# Side-chain substitutions in a minibinder against a solute-binding protein

The binder covers a surface made of helices, strands and loops. At one end, target residues Leu106 to Pro115 offer mostly small, nonpolar side chains, with the charged Arg233 and Glu238 nearby. The surface continues across Pro118 and Val269 to a more polar stretch around Ser121, Thr224 and Asp226. The target is a solute-binding protein family 3/N-terminal domain-containing protein from Pseudomonadota.

Target sequence: MSQSFKTGILCALALAAATVPSFAAEAQPSFVGDKVFTVCTDATFPPMEFFESAGNAEPVGFDIDLAKALAGHWGAESRIIVSEFTGLLPGLDAGRCDAVISGIPLTPERVAAYPGVPYFSTAVVVFAGDKSGLVVNDATDLSGKVVAVQAGTSYLARLEKINETLAAAGRPAIKIQTYPKQTDVIQQVLVGRAEAAVSQDTELAYRNLQKEGQFKTLYSFPDTSDFAVFIKRVDGDEAAVSAAVAALVKDGSLGEIAKKWGTSVDSLVPGVSQ

The binder is a 76-residue minibinder with three helices, the second of which supplies most of the contacts.

Starting sequence: SSPIEREFMSLVRMLAKKLGVKDVPDFAERLYAYLRLQFRRHRRRQRRANGDDSDSDEGVEEEFLAWLREFKREVQ

In silico complex, binder last:
Amino acid sequence: MSQSFKTGILCALALAAATVPSFAAEAQPSFVGDKVFTVCTDATFPPMEFFESAGNAEPVGFDIDLAKALAGHWGAESRIIVSEFTGLLPGLDAGRCDAVISGIPLTPERVAAYPGVPYFSTAVVVFAGDKSGLVVNDATDLSGKVVAVQAGTSYLARLEKINETLAAAGRPAIKIQTYPKQTDVIQQVLVGRAEAAVSQDTELAYRNLQKEGQFKTLYSFPDTSDFAVFIKRVDGDEAAVSAAVAALVKDGSLGEIAKKWGTSVDSLVPGVSQ
Amino acid sequence: SSPIEREFMSLVRMLAKKLGVKDVPDFAERLYAYLRLQFRRHRRRQRRANGDDSDSDEGVEEEFLAWLREFKREVQ
Repeated sequence: MSQSFKTGILCALALAAATVPSFAAEAQPSFVGDKVFTVCTDATFPPMEFFESAGNAEPVGFDIDLAKALAGHWGAESRIIVSEFTGLLPGLDAGRCDAVISGIPLTPERVAAYPGVPYFSTAVVVFAGDKSGLVVNDATDLSGKVVAVQAGTSYLARLEKINETLAAAGRPAIKIQTYPKQTDVIQQVLVGRAEAAVSQDTELAYRNLQKEGQFKTLYSFPDTSDFAVFIKRVDGDEAAVSAAVAALVKDGSLGEIAKKWGTSVDSLVPGVSQ
Repeated sequence: SSPIEREFMSLVRMLAKKLGVKDVPDFAERLYAYLRLQFRRHRRRQRRANGDDSDSDEGVEEEFLAWLREFKREVQ
């Protein structure tokens, strides 16, 4: 067992890193046989996915363009299904979606449940309205503050972990308020019902670009996260999606998408595999 | 088995039990890829903060083991 595990773990990972599928010969994922690539997303998270205007406009964003590019790589058309964040990953099991691409970072919990192909590196931030006097030098400075987060996100788990630290120190807990949509979270900060909120650095940059100085970053968590394409566990599909993402990085397509949405080409994965 | 293998498999068993994972070998492979990516980003950020832009692999496995032990403490 130990030699087989040692050889399998190190050799399999080394072989995966050293074994680059031919661009022209790579296998397609199982789910594009009907020439439709169905992607579920929660379109409340600019610049990754969002509606440009209220009403029935189709969503746009980095993740929408990525879905189109992946579909095109496989000779398929993309189809976007919009649903609430907490229903996205269960939608894979239900067969509603071929993939979830919704600005969702890899975490150990998500890796345990679903294959995820990373495509973009990002950081989690605590933010407030531009007129806030709140100073956060350490995440425990949120003690006793009203903080809004989207339900089902890793942000909620982070705040709950911080509350464990606060409780151990005899300090007041963060008053966590959860909302189904990230746009609800944004609104709570804008109207002053929440003293702070949690999001990705990409959302804050984009919203401040759209309306100058609307928000300020209070704290940036030091770790980075990788947004991923989540799929069902089907032999060959993860490798096919990984090869497609790598091809889109190599041919410049994903770089053009990153530029279009004001995001950094240096944040693309696997282009950071060094 | 190596120290990295032992520490990694300890983490796999802990998380697989906590999360109810059924296909442990598949989880181990995917978790390892995730952890190497997170470590590589951590190492790159740390080197840039120190003004070191080298891509040297010297000592990288010892650094990974130390990082892995810290990661395990954080997620338990």

All structures and outcomes here are computed from predicted models of the interface, and none is measured. Each candidate carries one substitution and is compared with the incumbent, the best design so far.

## Candidate 1: E29R

E29R ranks higher than the starting design and is carried forward. Binder Glu29, on helix 2, has no persistent contact with the target, whereas Arg29 forms a salt bridge with target Glu238. The charge reversal probably helps by placing a long, positive side chain within reach of a carboxylate that glutamate could only repel.

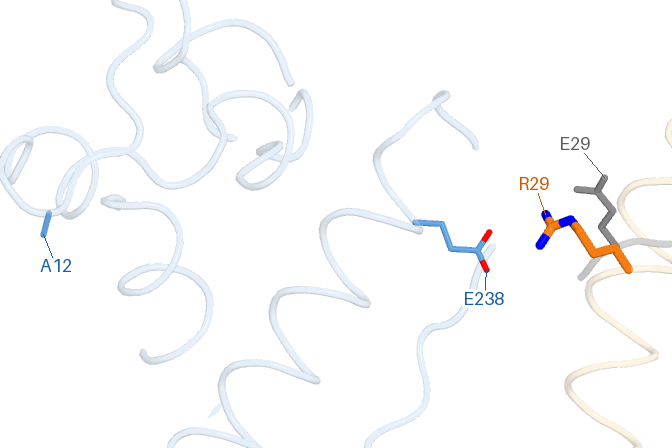
E29R with target Ala12 and Glu238, showing the old side chain in gray, the new one in orange and the target's residues in blue. Here and below, any dashes link polar atoms that lie close in one sampled model; some don't hold up in repeat predictions, and the text doesn't count them.

## Candidate 2: L37I

With L37I the design ranks lower, so leucine stays. Binder Leu37, on helix 2, rests against target Pro118 and Asp226, both in strands. Ile37 only grazes them, and the salt bridge from binder Arg29 to target Glu238 is also lost. Isoleucine is the same size as leucine but branches closer to the backbone, which suggests that shape matters here as well as hydrophobicity.

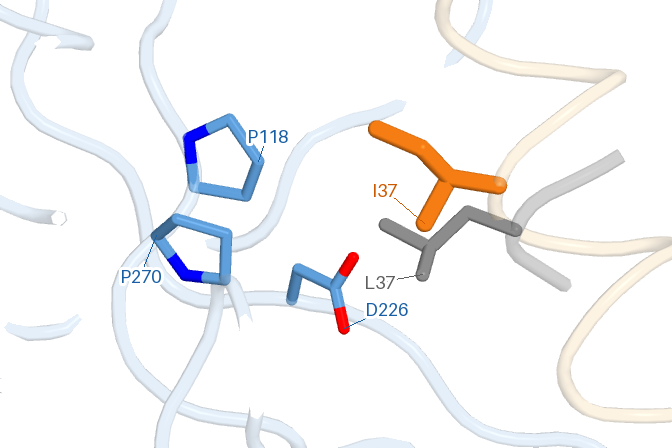
L37I with target Pro118, Asp226 and Pro270.

## Candidate 3: R30Y

R30Y ranks far lower than the incumbent and is dropped. Binder Arg30, on helix 2, lies against target Val111 and hydrogen-bonds to the backbone of Val111 and Tyr114, despite the nearby positive charge of target Arg233. The tyrosine variant cannot be placed reliably on the target, so its contacts are unknown. A rigid ring with one hydroxyl is probably a poor substitute for a flexible side chain that can donate several hydrogen bonds.

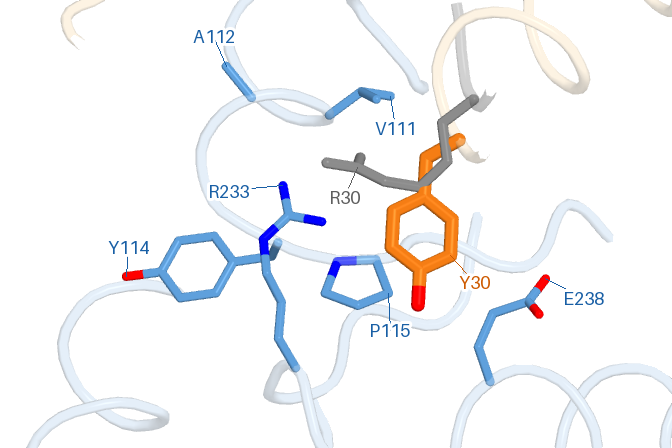
R30Y with target Val111, Ala112, Tyr114, Pro115, Arg233 and Glu238.

## Candidate 4: F27R

The F27R candidate ranks far lower, and the incumbent stands. Binder Phe27, on helix 2, covers target Val111 and Ala112. With arginine there, the prediction gives no dependable arrangement of the complex. A likely cause is the cost of burying a charge against nonpolar side chains that cannot compensate for it.

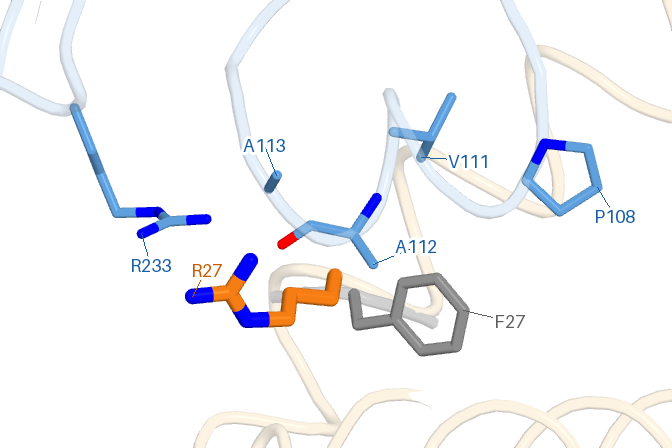
F27R, with the variant laid onto the earlier design's pose, near target Pro108, Val111, Ala112 and Arg233.

## Candidate 5: L19Y

L19Y ranks far higher and becomes the incumbent, retaining E29R. Binder Leu19, on helix 1, contacts target Glu109 and Ala112. Tyr19 keeps both and also reaches target Pro108. Aromatic rings often sit well against proline, so fuller coverage of this target helix plausibly explains the gain. It comes despite the loss of contact between binder Arg45 and target Thr224.

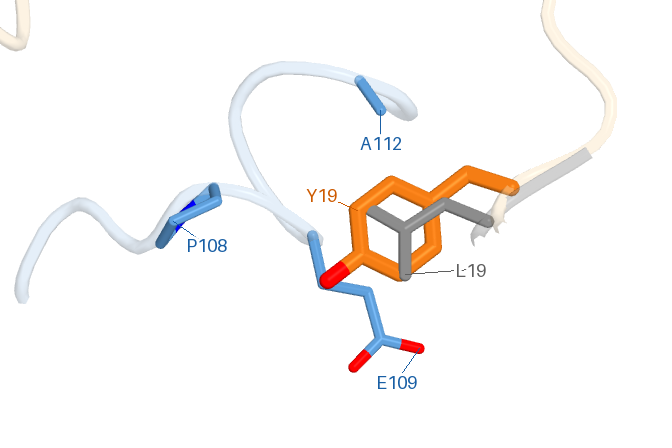
L19Y with target Pro108, Glu109 and Ala112.

## Candidate 6: R41H

Adding R41H gives a design that ranks higher, and the substitution is kept. Binder Arg41, on helix 2, touches target Ser121 and Thr224 and forms a salt bridge with Asp226. His41 instead sits against Thr224 and Asp226 and hydrogen-bonds to the latter. Elsewhere, binder Arg45 gains a hydrogen bond to target Thr224, while binder Phe71 loses contact with target Pro108.

The compact histidine may fit this polar patch better and leave room for Arg45. A salt bridge is therefore not automatically the best use of a position facing an acid.

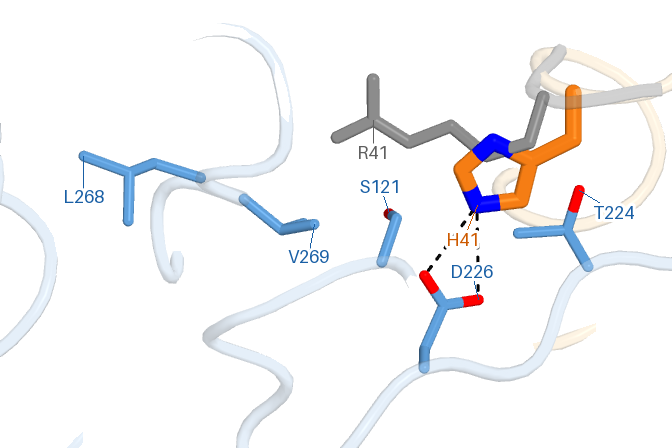
R41H with target Ser121, Thr224, Asp226, Leu268 and Val269.

## Candidate 7: L37S

L37S ranks lower and is set aside. In the incumbent, binder Leu37 fits against target Pro118, Asp226 and Val269. Ser37 exchanges that packing for a hydrogen bond to Asp226. Meanwhile, binder Gln38 and His41 lose their hydrogen bonds to that same aspartate, and binder Arg45 loses its bond to target Thr224. Leucine's bulk appears to help seat the helix so that its polar neighbours can reach their partners.

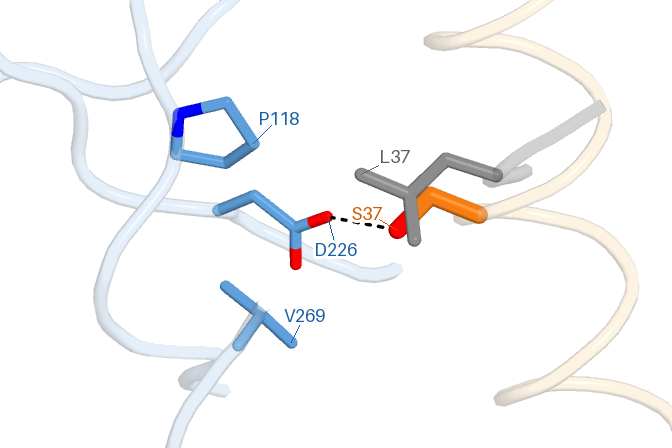
L37S with target Pro118, Asp226 and Val269.

## Candidate 8: R30W

With R30W the candidate ranks far lower, so arginine remains. Binder Arg30 now hydrogen-bonds to the backbone of target Val111 and Ala112 and lies along Val111 and Pro115. The tryptophan complex is too uncertain for its contacts to be read. Taken with R30Y, this suggests that aromatic bulk cannot replace arginine's reach to the target backbone.

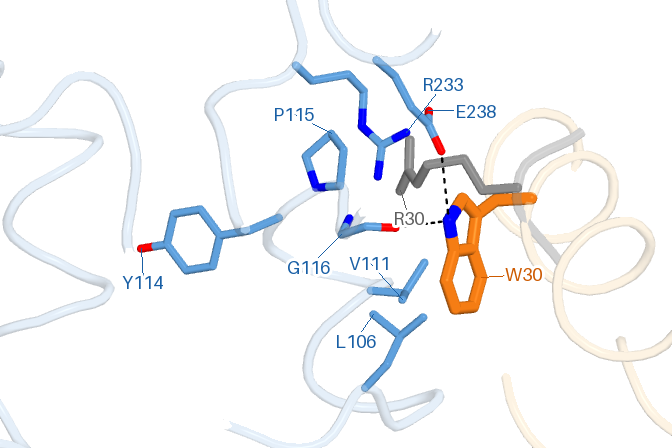
R30W with target Leu106, Val111, Tyr114, Pro115, Arg233 and Glu238.

## Candidate 9: Y34F

Y34F ranks about level with the incumbent, which keeps its tyrosine. Either ring at this helix 2 position lies against target Leu106, Thr107, Pro108 and Val111. Binder Phe71 regains contact with target Pro108, without evident benefit. The ring seems to do the work at position 34, with little contribution from the hydroxyl.

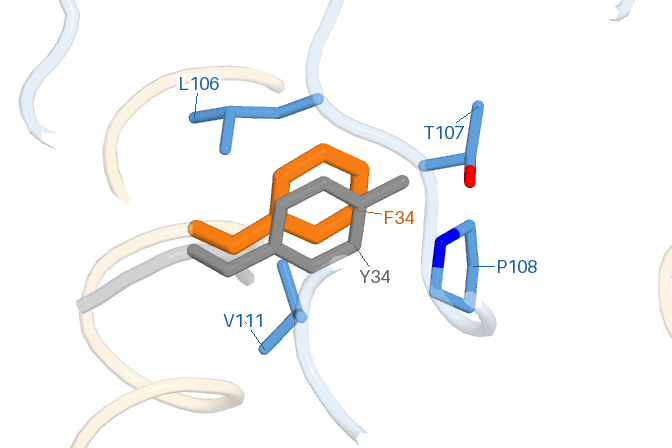
Y34F with target Leu106, Thr107, Pro108 and Val111.

## Candidate 10: W67F

The ranking is essentially unchanged by W67F, and it is not carried forward. Neither Trp67 nor Phe67, on binder helix 3, makes lasting contact with the target, which probably explains why the smaller ring is tolerated.

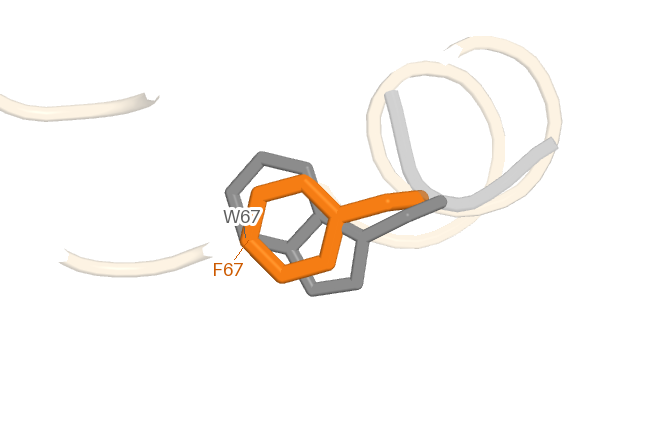
W67F, with no target residue close enough to be drawn.

## Candidate 11: F8H

F8H ranks about the same, leaving the incumbent in place. Binder position 8, on helix 1, has no consistent target partner as either phenylalanine or histidine. The added polarity apparently matters little to the modelled interface, though that does not establish its effect on the binder's own stability.

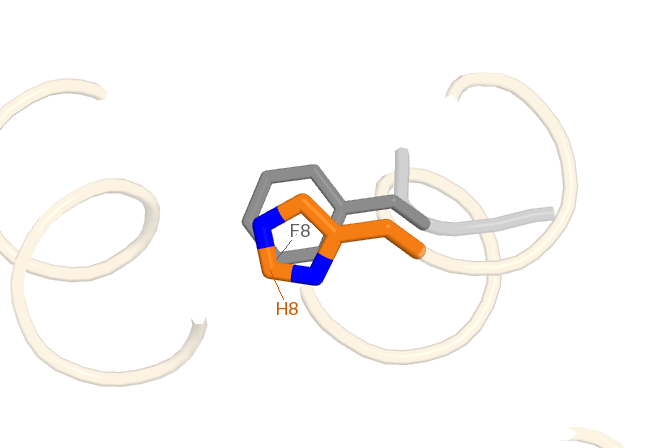
F8H, with no target residue near enough to show.

## Candidate 12: V21Y

V21Y ranks far lower and is discarded. Binder Val21, in the loop between helices 1 and 2, touches target Ala112. Tyr21 keeps that contact and adds packing and a hydrogen bond with target Arg233, but binder Arg30 loses its contact with target Pro115. The large ring may disturb the neighbouring fit by more than its new contacts repay.

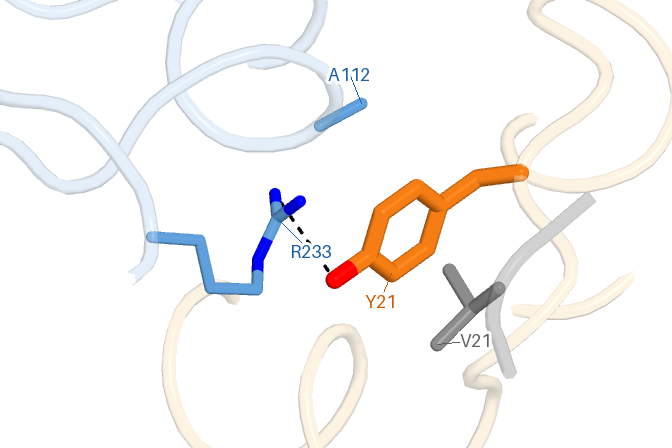
V21Y with target Ala112 and Arg233.

## Candidate 13: F27D

The design carrying F27D ranks far lower, and phenylalanine is retained. Binder Phe27 lies over target Val111 and Ala112, whereas the aspartate variant has no trustworthy placement on the target. Since both charges fare badly here, the likely problem is the replacement of a nonpolar ring with a charged group of either sign.

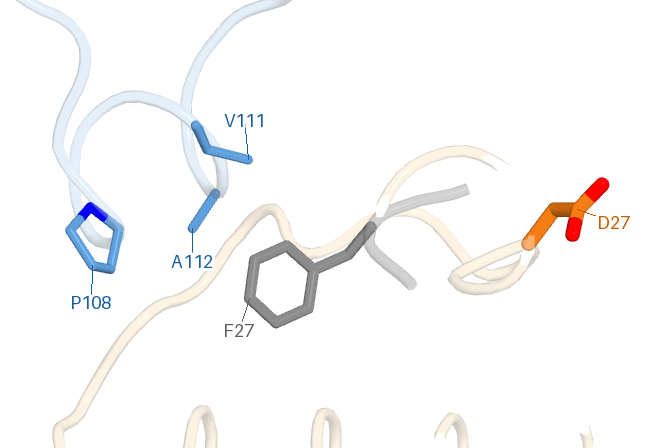
F27D, with the variant laid onto the earlier design's pose, near target Pro108, Val111 and Ala112.

## Candidate 14: V21A

V21A roughly ties with the incumbent and is not adopted. Binder Ala21 gives up valine's contact with target Ala112 and finds no steady replacement. That contact therefore seems to contribute little.

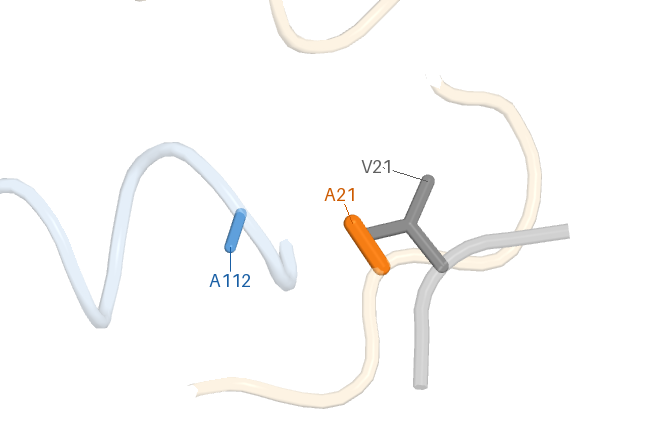
V21A with target Ala112.

## Candidate 15: V21F

V21F ranks far lower, so valine stays. Binder Phe21 still touches target Ala112, and binder His41 gains contact with target Ser121. However, binder Tyr19 comes away from target Pro108, and binder Arg45 loses its hydrogen bonds to target Thr224 and the Pro222 backbone. Losses at both ends of the interface suggest that the ring shifts the whole binder. With alanine tolerated and both aromatics disfavored, size is the probable constraint.

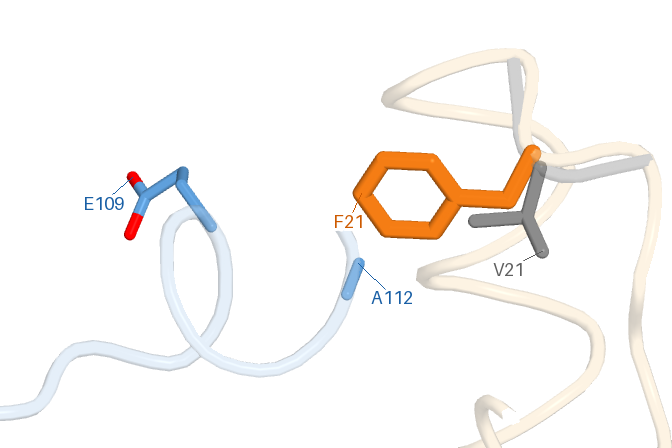
V21F, with the old binder laid onto the new pose, near target Glu109 and Ala112.

## The final design and the target's preferences

The best design overall is candidate 6, which combines E29R, L19Y and R41H. It ranks far higher than the start, and its interface is predicted with confidence.

Final sequence: SSPIEREFMSLVRMLAKKYGVKDVPDFARRLYAYLRLQFRHHRRRQRRANGDDSDSDEGVEEEFLAWLREFKREVQ

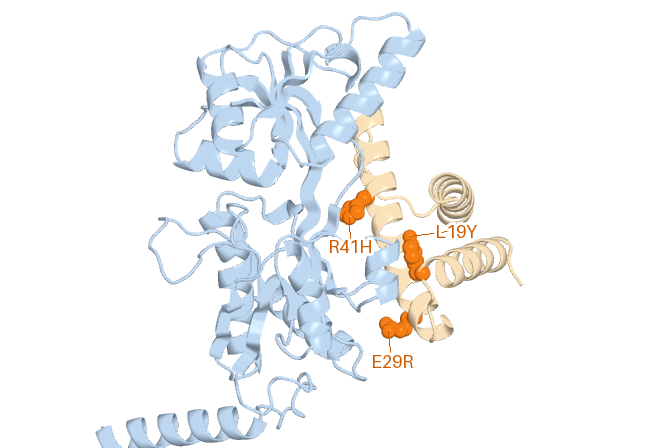
The whole final complex, with the target in pale blue, the binder in pale orange and the side chains changed by L19Y, E29R and R41H as orange spheres.

The predictions favor aromatic coverage of target Pro108, Val111 and Ala112, supplied by binder Tyr19, Phe27 and either tyrosine or phenylalanine at position 34. Beside these rings, they favor arginine at binder position 30 to reach the target backbone and at position 29 to pair with target Glu238. Binder Asp26 pairs with target Arg233, although no candidate tests its contribution.

Farther along helix 2, the models prefer leucine at binder position 37, against target Pro118 and Val269, and histidine over arginine at position 41, facing target Asp226. Binder Gln38 and Arg45, also untested, add hydrogen bonds to this polar end of the site. Binder position 21 does best kept small, as valine or alanine, while positions 8 and 67 tolerate the substitutions tried.

The changes to avoid in the binder, according to the predictions, are a charge at position 27, an aromatic ring at 21 or 30, and isoleucine or serine at 37. A new hydrogen bond is unlikely to help if it comes at the expense of the surrounding fit.